The starting design is a helical minibinder aimed at a ligand-binding SRPBCC domain-containing protein from Bacteroidota.

Target sequence: MTTIHLTTVIHAPIKACFDAARSVDAHLSSTSGTNEKVVAGRMTGLFEAGDVVTWEAKHLGVRQRLTVEIGRMIEPTFFEDQMLKGAFKSMRHEHHFVEENGATVMTDLFQYETPFGILGVLFDKLYLENYMRKFLQKRNLHLKHDLERA

Starting design: GVEPFRLMLMMLYGFIYAVEKTGAKIPYDIMKKAIKSFLYELGNTDPDDYNRAMDAATADDEGMVSAAIAKKVFKMMARLTKKKLKKEIRKQ

Predicted complex (target, then binder):
């Protein structure tokens, strides 16, 4: 079980940050380096509790699909998603939002297990944890810049 | 199906990238376990494939496989994975 914990301070209203984090279009624009697209489920707009989406992207030149379901949602402070099908053995992502000092503190808790026993553990240690951390950091920085520009 | 083998290929490309960028050495025991695990997941029981990979996976006096050698071994596993993936695609 690997946990990635990120905190991002965004100088924008909490509702705007919450809606950006659950926006299909914002997700696609924030992950452009992976040639990501939606191939099933909610294709546009804002995710709601119970929505299912299948993402397809190329990672290291290999096409991968990830199907997630939006779980609990408490507007504008919390939502979570979990993997239904994909490359992980398990994956869950919590999104937390707190208003502090006129800004929004966005916290990501991204938890996953790798498949294939020792191969998965080695892959995580050598590559995956660092890759996922940088991927999420880049996504969050893109969201921050878009939100602060408005 | 093909999805496990696509994932394995992605993992092998990730291993190659990581050892190239960091120069990380891999303990011999871990490299040996990795070779066995790759071949097992491919359903590969060919002793020549195992012996070639183990012969390539040489360690230094401290029991460490260099980044260059690890890259070579991972490339050998990637070639076997691509062969398996091609075979599985033809069955579809």
């Amino acid at each position: 079980m690997t946990t990635i914990h990120l905190t991002t301070v965004i100088h924008a209203p909490i509702k705007a940050c919450f809606d950006a984090a659950r926006s299909v279009d914002a997700h696609l624009s924030s992950t452009s380096g992976t040639n990501e697209k939606v191939v099933a489920g909610r294709m546009t707009g804002l995710f709601e509790a119970g929505d299912v989406v299948t993402w397809e992207a190329k990672h290291l030149g290999v096409r991968q699909r990830l199907t997630v379901e939006i779980g609990r949602m408490i507007e504008p402070t919390f939502f979570e998603d979990q993997m239904l099908k994909g490359a992980f053995k398990s994956m869950r992502h919590e999104h937390h939002f707190v208003e502090e000092n006129g800004a929004t503190v966005m916290t990501d808790l991204f938890q996953y297990e790798t498949p294939f026993g020792i191969l998965g553990v080695l892959f995580d240690k050598l590559y995956l944890e660092n890759y996922m951390r940088k991927f999420l950091q880049k996504r969050n920085l893109h969201l921050k810049h878009d939100l602060e520009r408005a | 199906g093909v999805e496990p083998f696509r994932l394995m290929l992605m993992m092998l490309y990730g291993f190659i990238y990581a050892v190239e960028k960091t120069g990380a050495k891999i303990p011999y025991d871990i490299m040996k376990k990795a070779i066995k695990s790759f071949l097992y997941e491919l359903g590969n029981t060919d002793p020549d494939d195992y012996n070639r990979a183990m012969d390539a996976a040489t360690a230094d006096d401290e029991g460490m496989v260099s980044a260059a050698i690890a890259k070579k071994v991972f490339k050998m596993m990637a070639r076997l994975t691509k062969k398996k993936l091609k075979k599985e695609i033809r069955k579809q």

The binder's first helix lies across a largely hydrophobic surface, touching the target's Leu60 and Val62 on one side and its Phe116, Leu119, Phe123 and Tyr127 on the other. The second helix adds contacts around the target's Ile118 and Leu119. All structures and binding outcomes here are computer predictions, with nothing measured.

With methionine in place of the binder's Gly14, the variant underperforms badly in silico. Glycine only grazes the target's Leu60, Phe123 and Tyr127, and with methionine the model finds no reliable pose. A long side chain may be hard to accommodate in the binder as it stands.

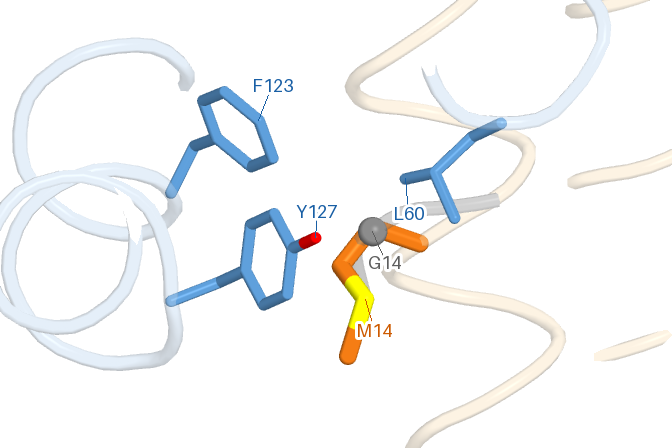
Methionine in place of Gly14 near the target's Leu60, Phe123 and Tyr127, with the old side chain gray, the new one orange and the target's residues blue. The close-ups each come from a single predicted structure, whose polar contacts are dashed; some don't hold up in repeat predictions, and the text doesn't count them.

Tryptophan in place of Glu3, together with phenylalanine in place of Met11, makes the modelled interaction weaker. Glu3 has no stable contact, whereas Met11 nestles among the target's Phe116, Leu119 and Phe123. The variant cannot be placed with confidence. A rigid ring may fit less well than flexible methionine, though either swap could be responsible.

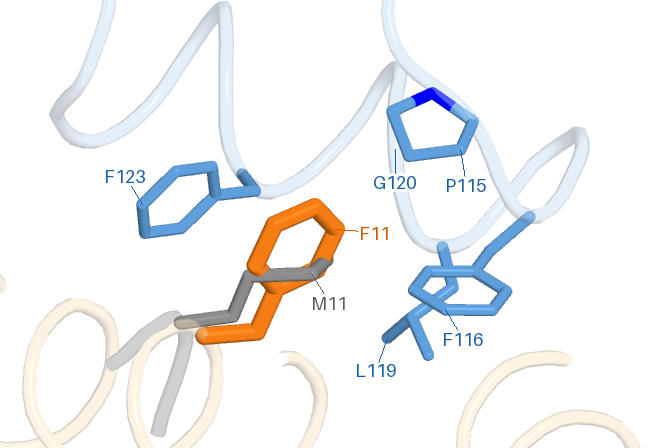
Phenylalanine in place of Met11, with the target's Phe116, Leu119 and Phe123.

Glutamine in place of Leu7 improves the modelled interface. Leucine rests against the target's Ala87 and Phe116; glutamine keeps the Ala87 contact and hydrogen-bonds to the backbone of the target's Gly86. Its amide can satisfy a polar group that leucine cannot, which probably explains the gain. This becomes the working design.

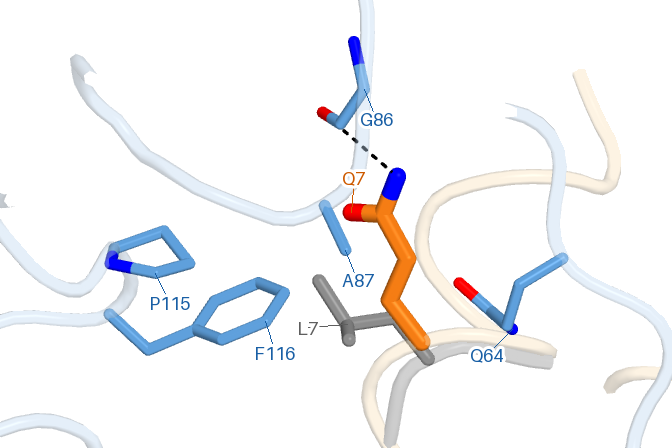
Glutamine in place of Leu7, with the target's Gly86, Ala87 and Phe116.

The variant with leucine in place of Met8 outperforms the working design in silico, and the swap is kept. Both side chains lean on the target's Phe116, so the contacts alone do not explain the difference.

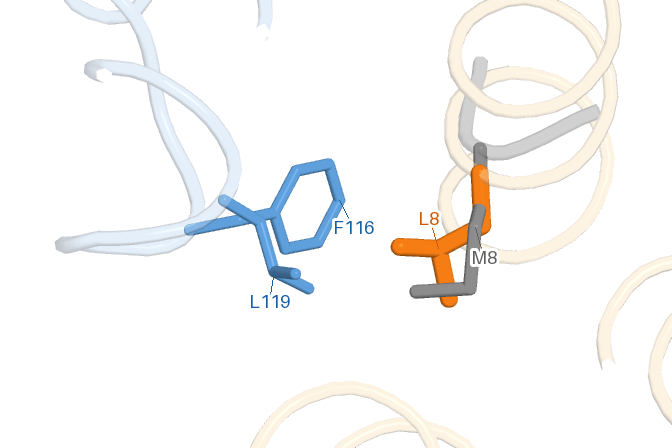
Leucine in place of Met8, with the target's Phe116 and Leu119.

When isoleucine in place of Ala18 is paired with histidine in place of Phe74, the modelled interface deteriorates sharply. Isoleucine adds the target's Tyr127 to alanine's contact with Leu126, while histidine gives up a faint touch on the target's Leu122. Elsewhere, the binder's Phe15, Ile30 and Lys33 lose contacts, and its Arg6 gains a hydrogen bond but approaches the target's like-charged Arg65. The swaps may disturb how the helices sit, and their effects cannot be separated.

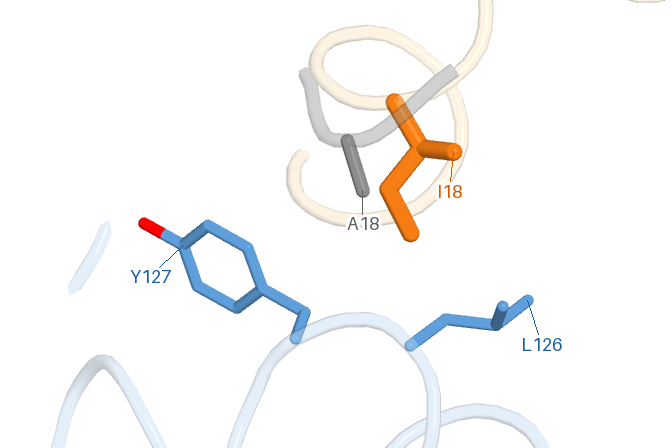
Isoleucine in place of Ala18, with the target's Leu126 and Tyr127.

Methionine in place of Gly14, this time with isoleucine in place of Ala34, makes the modelled interaction much stronger. Both original residues barely reach the target. Now Met14 packs against the target's Leu60, Val62 and Phe123, and Ile34 against its Leu122. The pose shifts: the binder's Met11 gains the target's Pro115, and Phe15 gains Leu119 and Tyr127, while Gln7, Met10 and Tyr13 each shed a contact.

Both swaps enter the working design. Since Met14 alone fares badly in the starting design, its value appears to depend on context, whether Ile34, the earlier swaps at positions 7 and 8, or both.

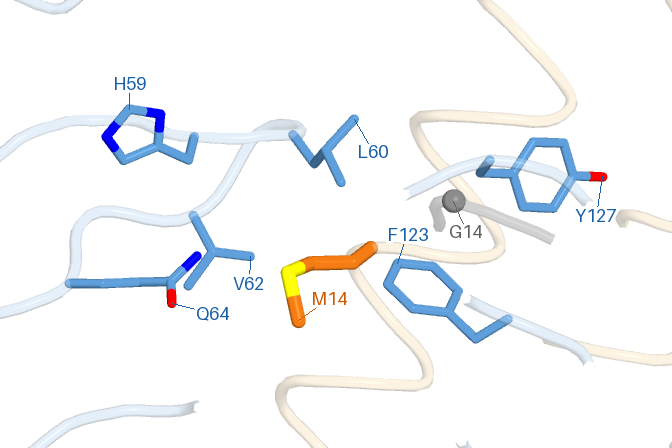
Methionine in place of Gly14, with the target's Leu60, Val62 and Phe123.

With valine in place of Leu8 and arginine in place of Ile34, the modelled interaction gets far weaker. The old residues cover the target's Phe116 and Leu122, and the variant has no dependable pose. Valine is shorter and less suited to a helix, and arginine brings charge to a greasy patch, so either could be costly.

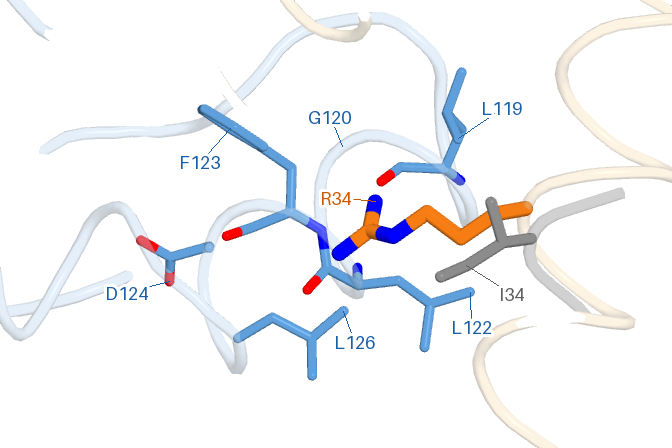
Arginine in place of Ile34, laid onto the earlier design's pose, near the target's Leu119, Leu122 and Phe123.

A variant carrying isoleucine in place of Leu8 and tyrosine in place of Met14 underperforms by a wide margin in silico. Position 8 loses its hold on the target's Phe116. Tyrosine still meets the target's Leu60 and Phe123 but misses Val62, and the binder's Met10 and Met11 lose contacts too. Together, the altered shapes seem to unseat the first helix.

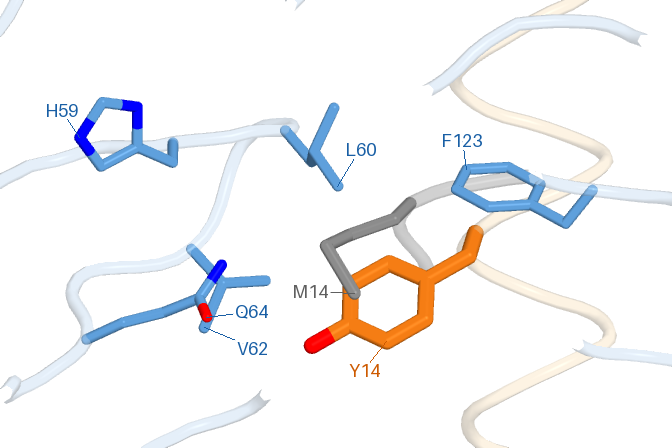
Tyrosine in place of Met14, with the target's Leu60, Val62 and Phe123.

The modelled interface deteriorates severely with serine in place of Phe15 and alanine in place of Phe38. Both rings lie on the target's Leu119, and Phe15 also reaches its Phe123 and Tyr127. No convincing pose remains, plausibly because so much hydrophobic surface disappears at once.

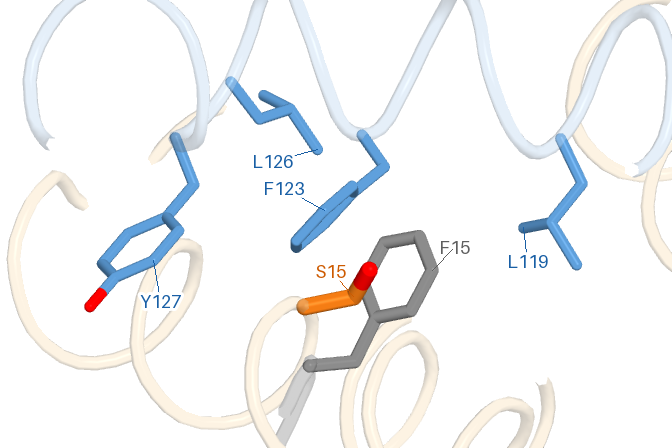
Serine in place of Phe15, with the target's Leu119, Phe123 and Tyr127.

Phenylalanine in place of Tyr17, combined with valine in place of Ile34, greatly weakens the modelled interaction. Tyr17 lies against the target's Leu60 and Gly61, and Ile34 against its Leu122. The swaps remove just a hydroxyl and one carbon, yet the model no longer settles on a pose. The fit may be exacting at either site.

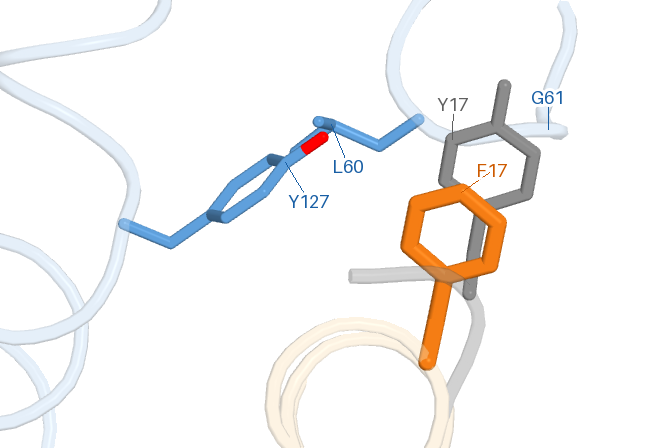
Phenylalanine in place of Tyr17, with the target's Leu60, Gly61 and Tyr127.

With tyrosine in place of Pro4 and leucine in place of Lys33, the modelled interface improves. Proline only brushes the target's Phe116, whereas tyrosine packs against it. Lysine hardly reaches the target's Leu122, whereas leucine engages both that residue and Ile118. Each swap plausibly extends the hydrophobic contact, and the two are carried forward with the credit undivided.

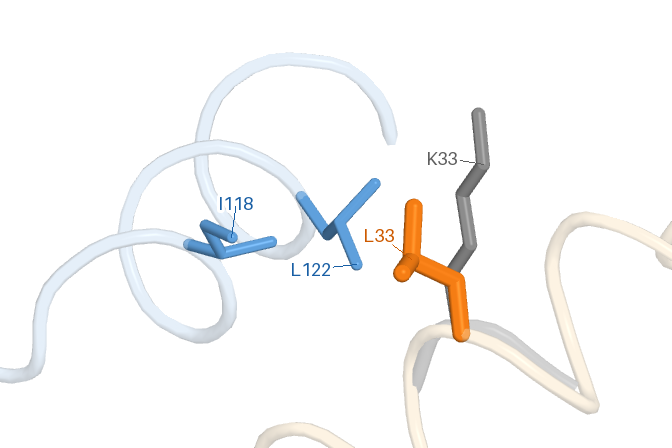
Leucine in place of Lys33, with the target's Ile118 and Leu122.

Glutamate in place of Arg6, with lysine in place of Pro27, leaves the modelled interaction about the same. In the current pose, neither position holds a steady contact before or after, which may be why the charge changes matter so little. The working design stays as it is.

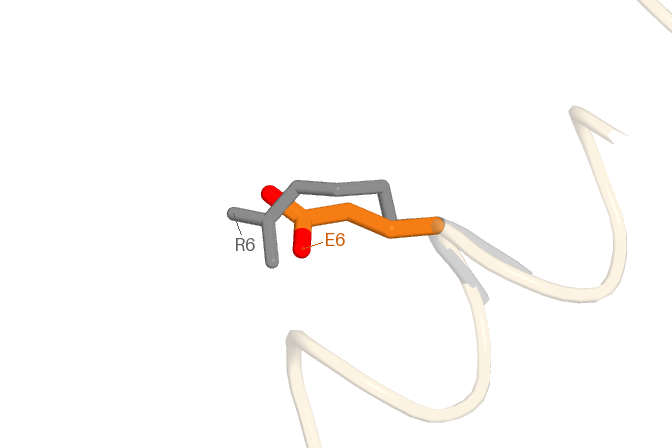
Glutamate in place of Arg6, with no target residue close enough to be drawn.

Given methionine in place of Phe15, the variant performs on a par with the working design in silico. Methionine keeps the target's Phe123 and Tyr127 but lets go of Leu119, and the binder's Met11 and Thr22 also lose contacts. A large nonpolar side chain seems sufficient here, even without a ring. The swap is not adopted.

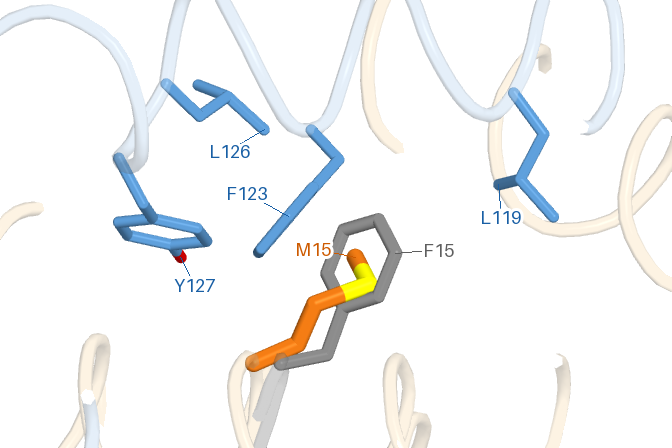
Methionine in place of Phe15, with the target's Leu119, Phe123 and Tyr127.

Asparagine in place of Asp55 makes no real difference to the modelled interface. Neither residue engages the target from this spot on the third helix, and Asp55 stays.

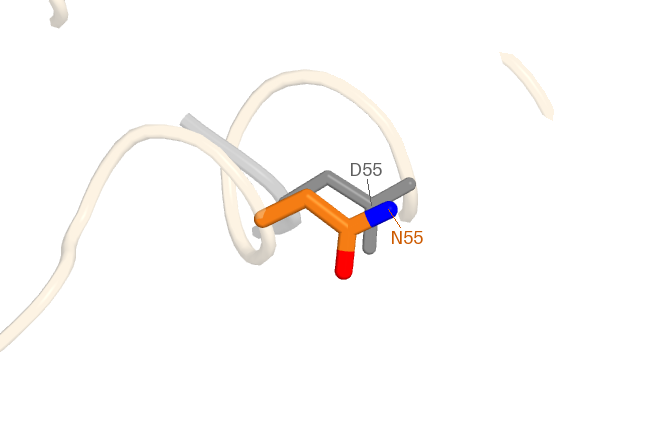
Asparagine in place of Asp55, with no target residue near enough to show.

Methionine in place of Phe15, joined by asparagine in place of Asp46, leaves the modelled interaction essentially level. The contacts change as they do with Met15 alone, and loop position 46 has no lasting target contact in either form. Neither swap is kept.

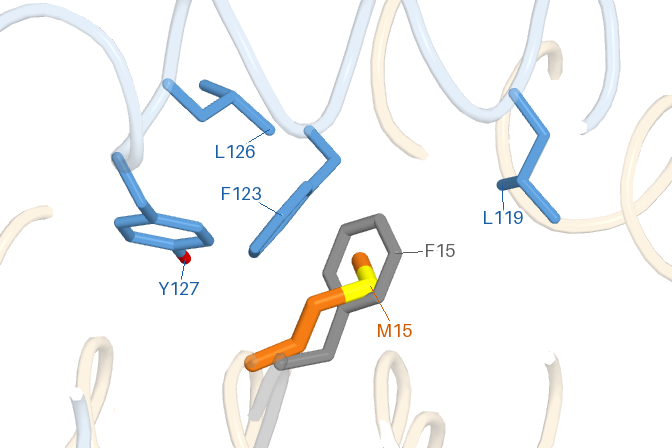
Methionine in place of Phe15 in the Asn46 variant, with the target's Leu119, Phe123 and Tyr127.

Performance in silico also holds steady with methionine in place of Phe15 and glutamine in place of Lys21. Met15 again retains the target's Phe123 and Tyr127, while position 21 makes no stable contact, charged or neutral. The working design is unchanged.

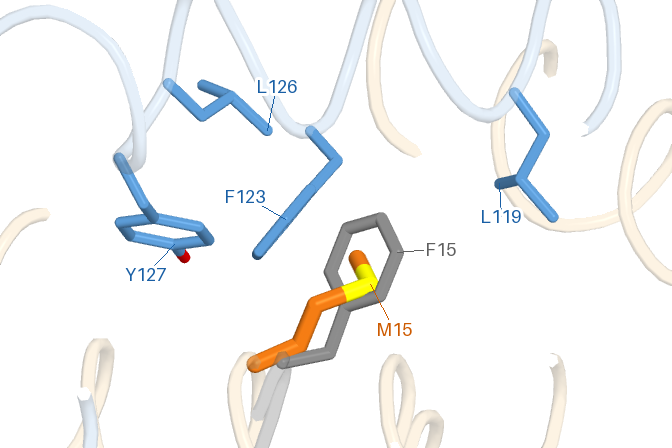
Methionine in place of Phe15 in the Gln21 variant, with the target's Leu119, Phe123 and Tyr127.

Isoleucine in place of Leu8, alongside phenylalanine in place of Ile34, makes the modelled interface deteriorate markedly. Ile8 still touches the target's Phe116, but Phe34 trades the target's Leu122 for Leu119. The binder's Met10 loses the target's Gln64, and Met11 loses Pro115 and Gly120. The bulky ring may displace the first helix, although Ile8 could contribute.

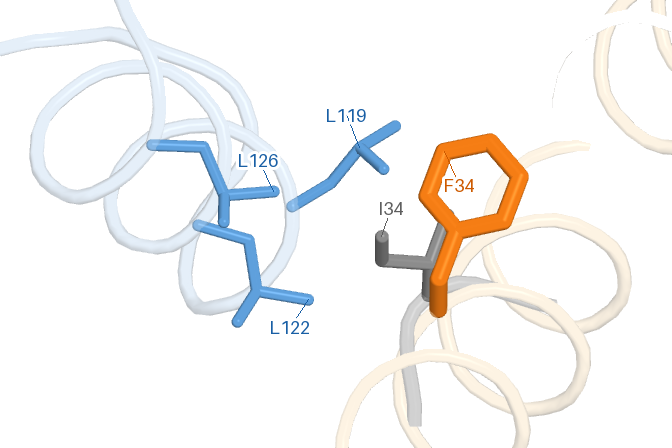
Phenylalanine in place of Ile34, with the target's Leu119, Leu122 and Leu126.

The best design overall carries Tyr4, Gln7, Leu8, Met14, Leu33 and Ile34. It far outperforms the starting design in silico, and its interface is predicted with confidence.

Final design: GVEYFRQLLMMLYMFIYAVEKTGAKIPYDIMKLIIKSFLYELGNTDPDDYNRAMDAATADDEGMVSAAIAKKVFKMMARLTKKKLKKEIRKQ

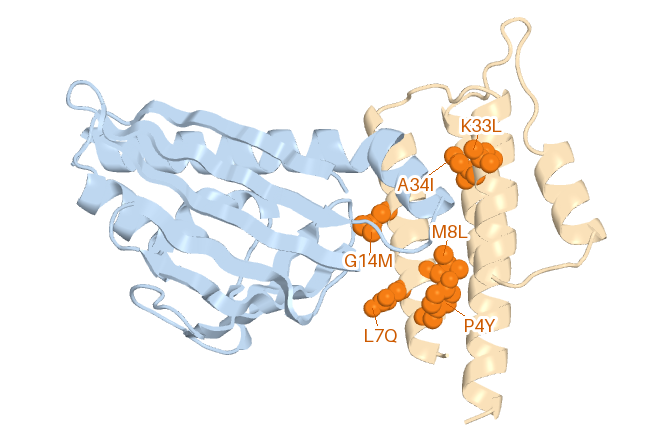
The final complex, with the target pale blue, the binder pale orange and the side chains that differ from the start as orange spheres.

For this target, the predictions favor closely fitted hydrophobic packing from two helices. On the binder's first helix, Tyr4, Gln7 and Leu8 gather around the target's Phe116. Glutamine is preferred to leucine at 7, although its early hydrogen bond is not seen in the final pose. Flexible methionines at 10, 11 and 14 span the target's Val62, Leu119 and Phe123, with Met14 favored only in company with other swaps. Position 15 accepts phenylalanine or methionine against the target's Phe123 and Tyr127, and Tyr17 covers its Leu60 and Gly61. On the second helix, aliphatic Leu33 and Ile34 meet the target's Ile118 and Leu122, while Phe38 rests on its Leu119.

The predictions disfavor variants with rings at 11 or 14, valine or isoleucine at 8, isoleucine at 18, small residues at 15 and 38, phenylalanine at 17, or a charged, smaller or bulkier residue replacing Ile34. Each of these comes from a paired swap, so the individual blame is uncertain. Charge changes away from the interface bring no predicted gain.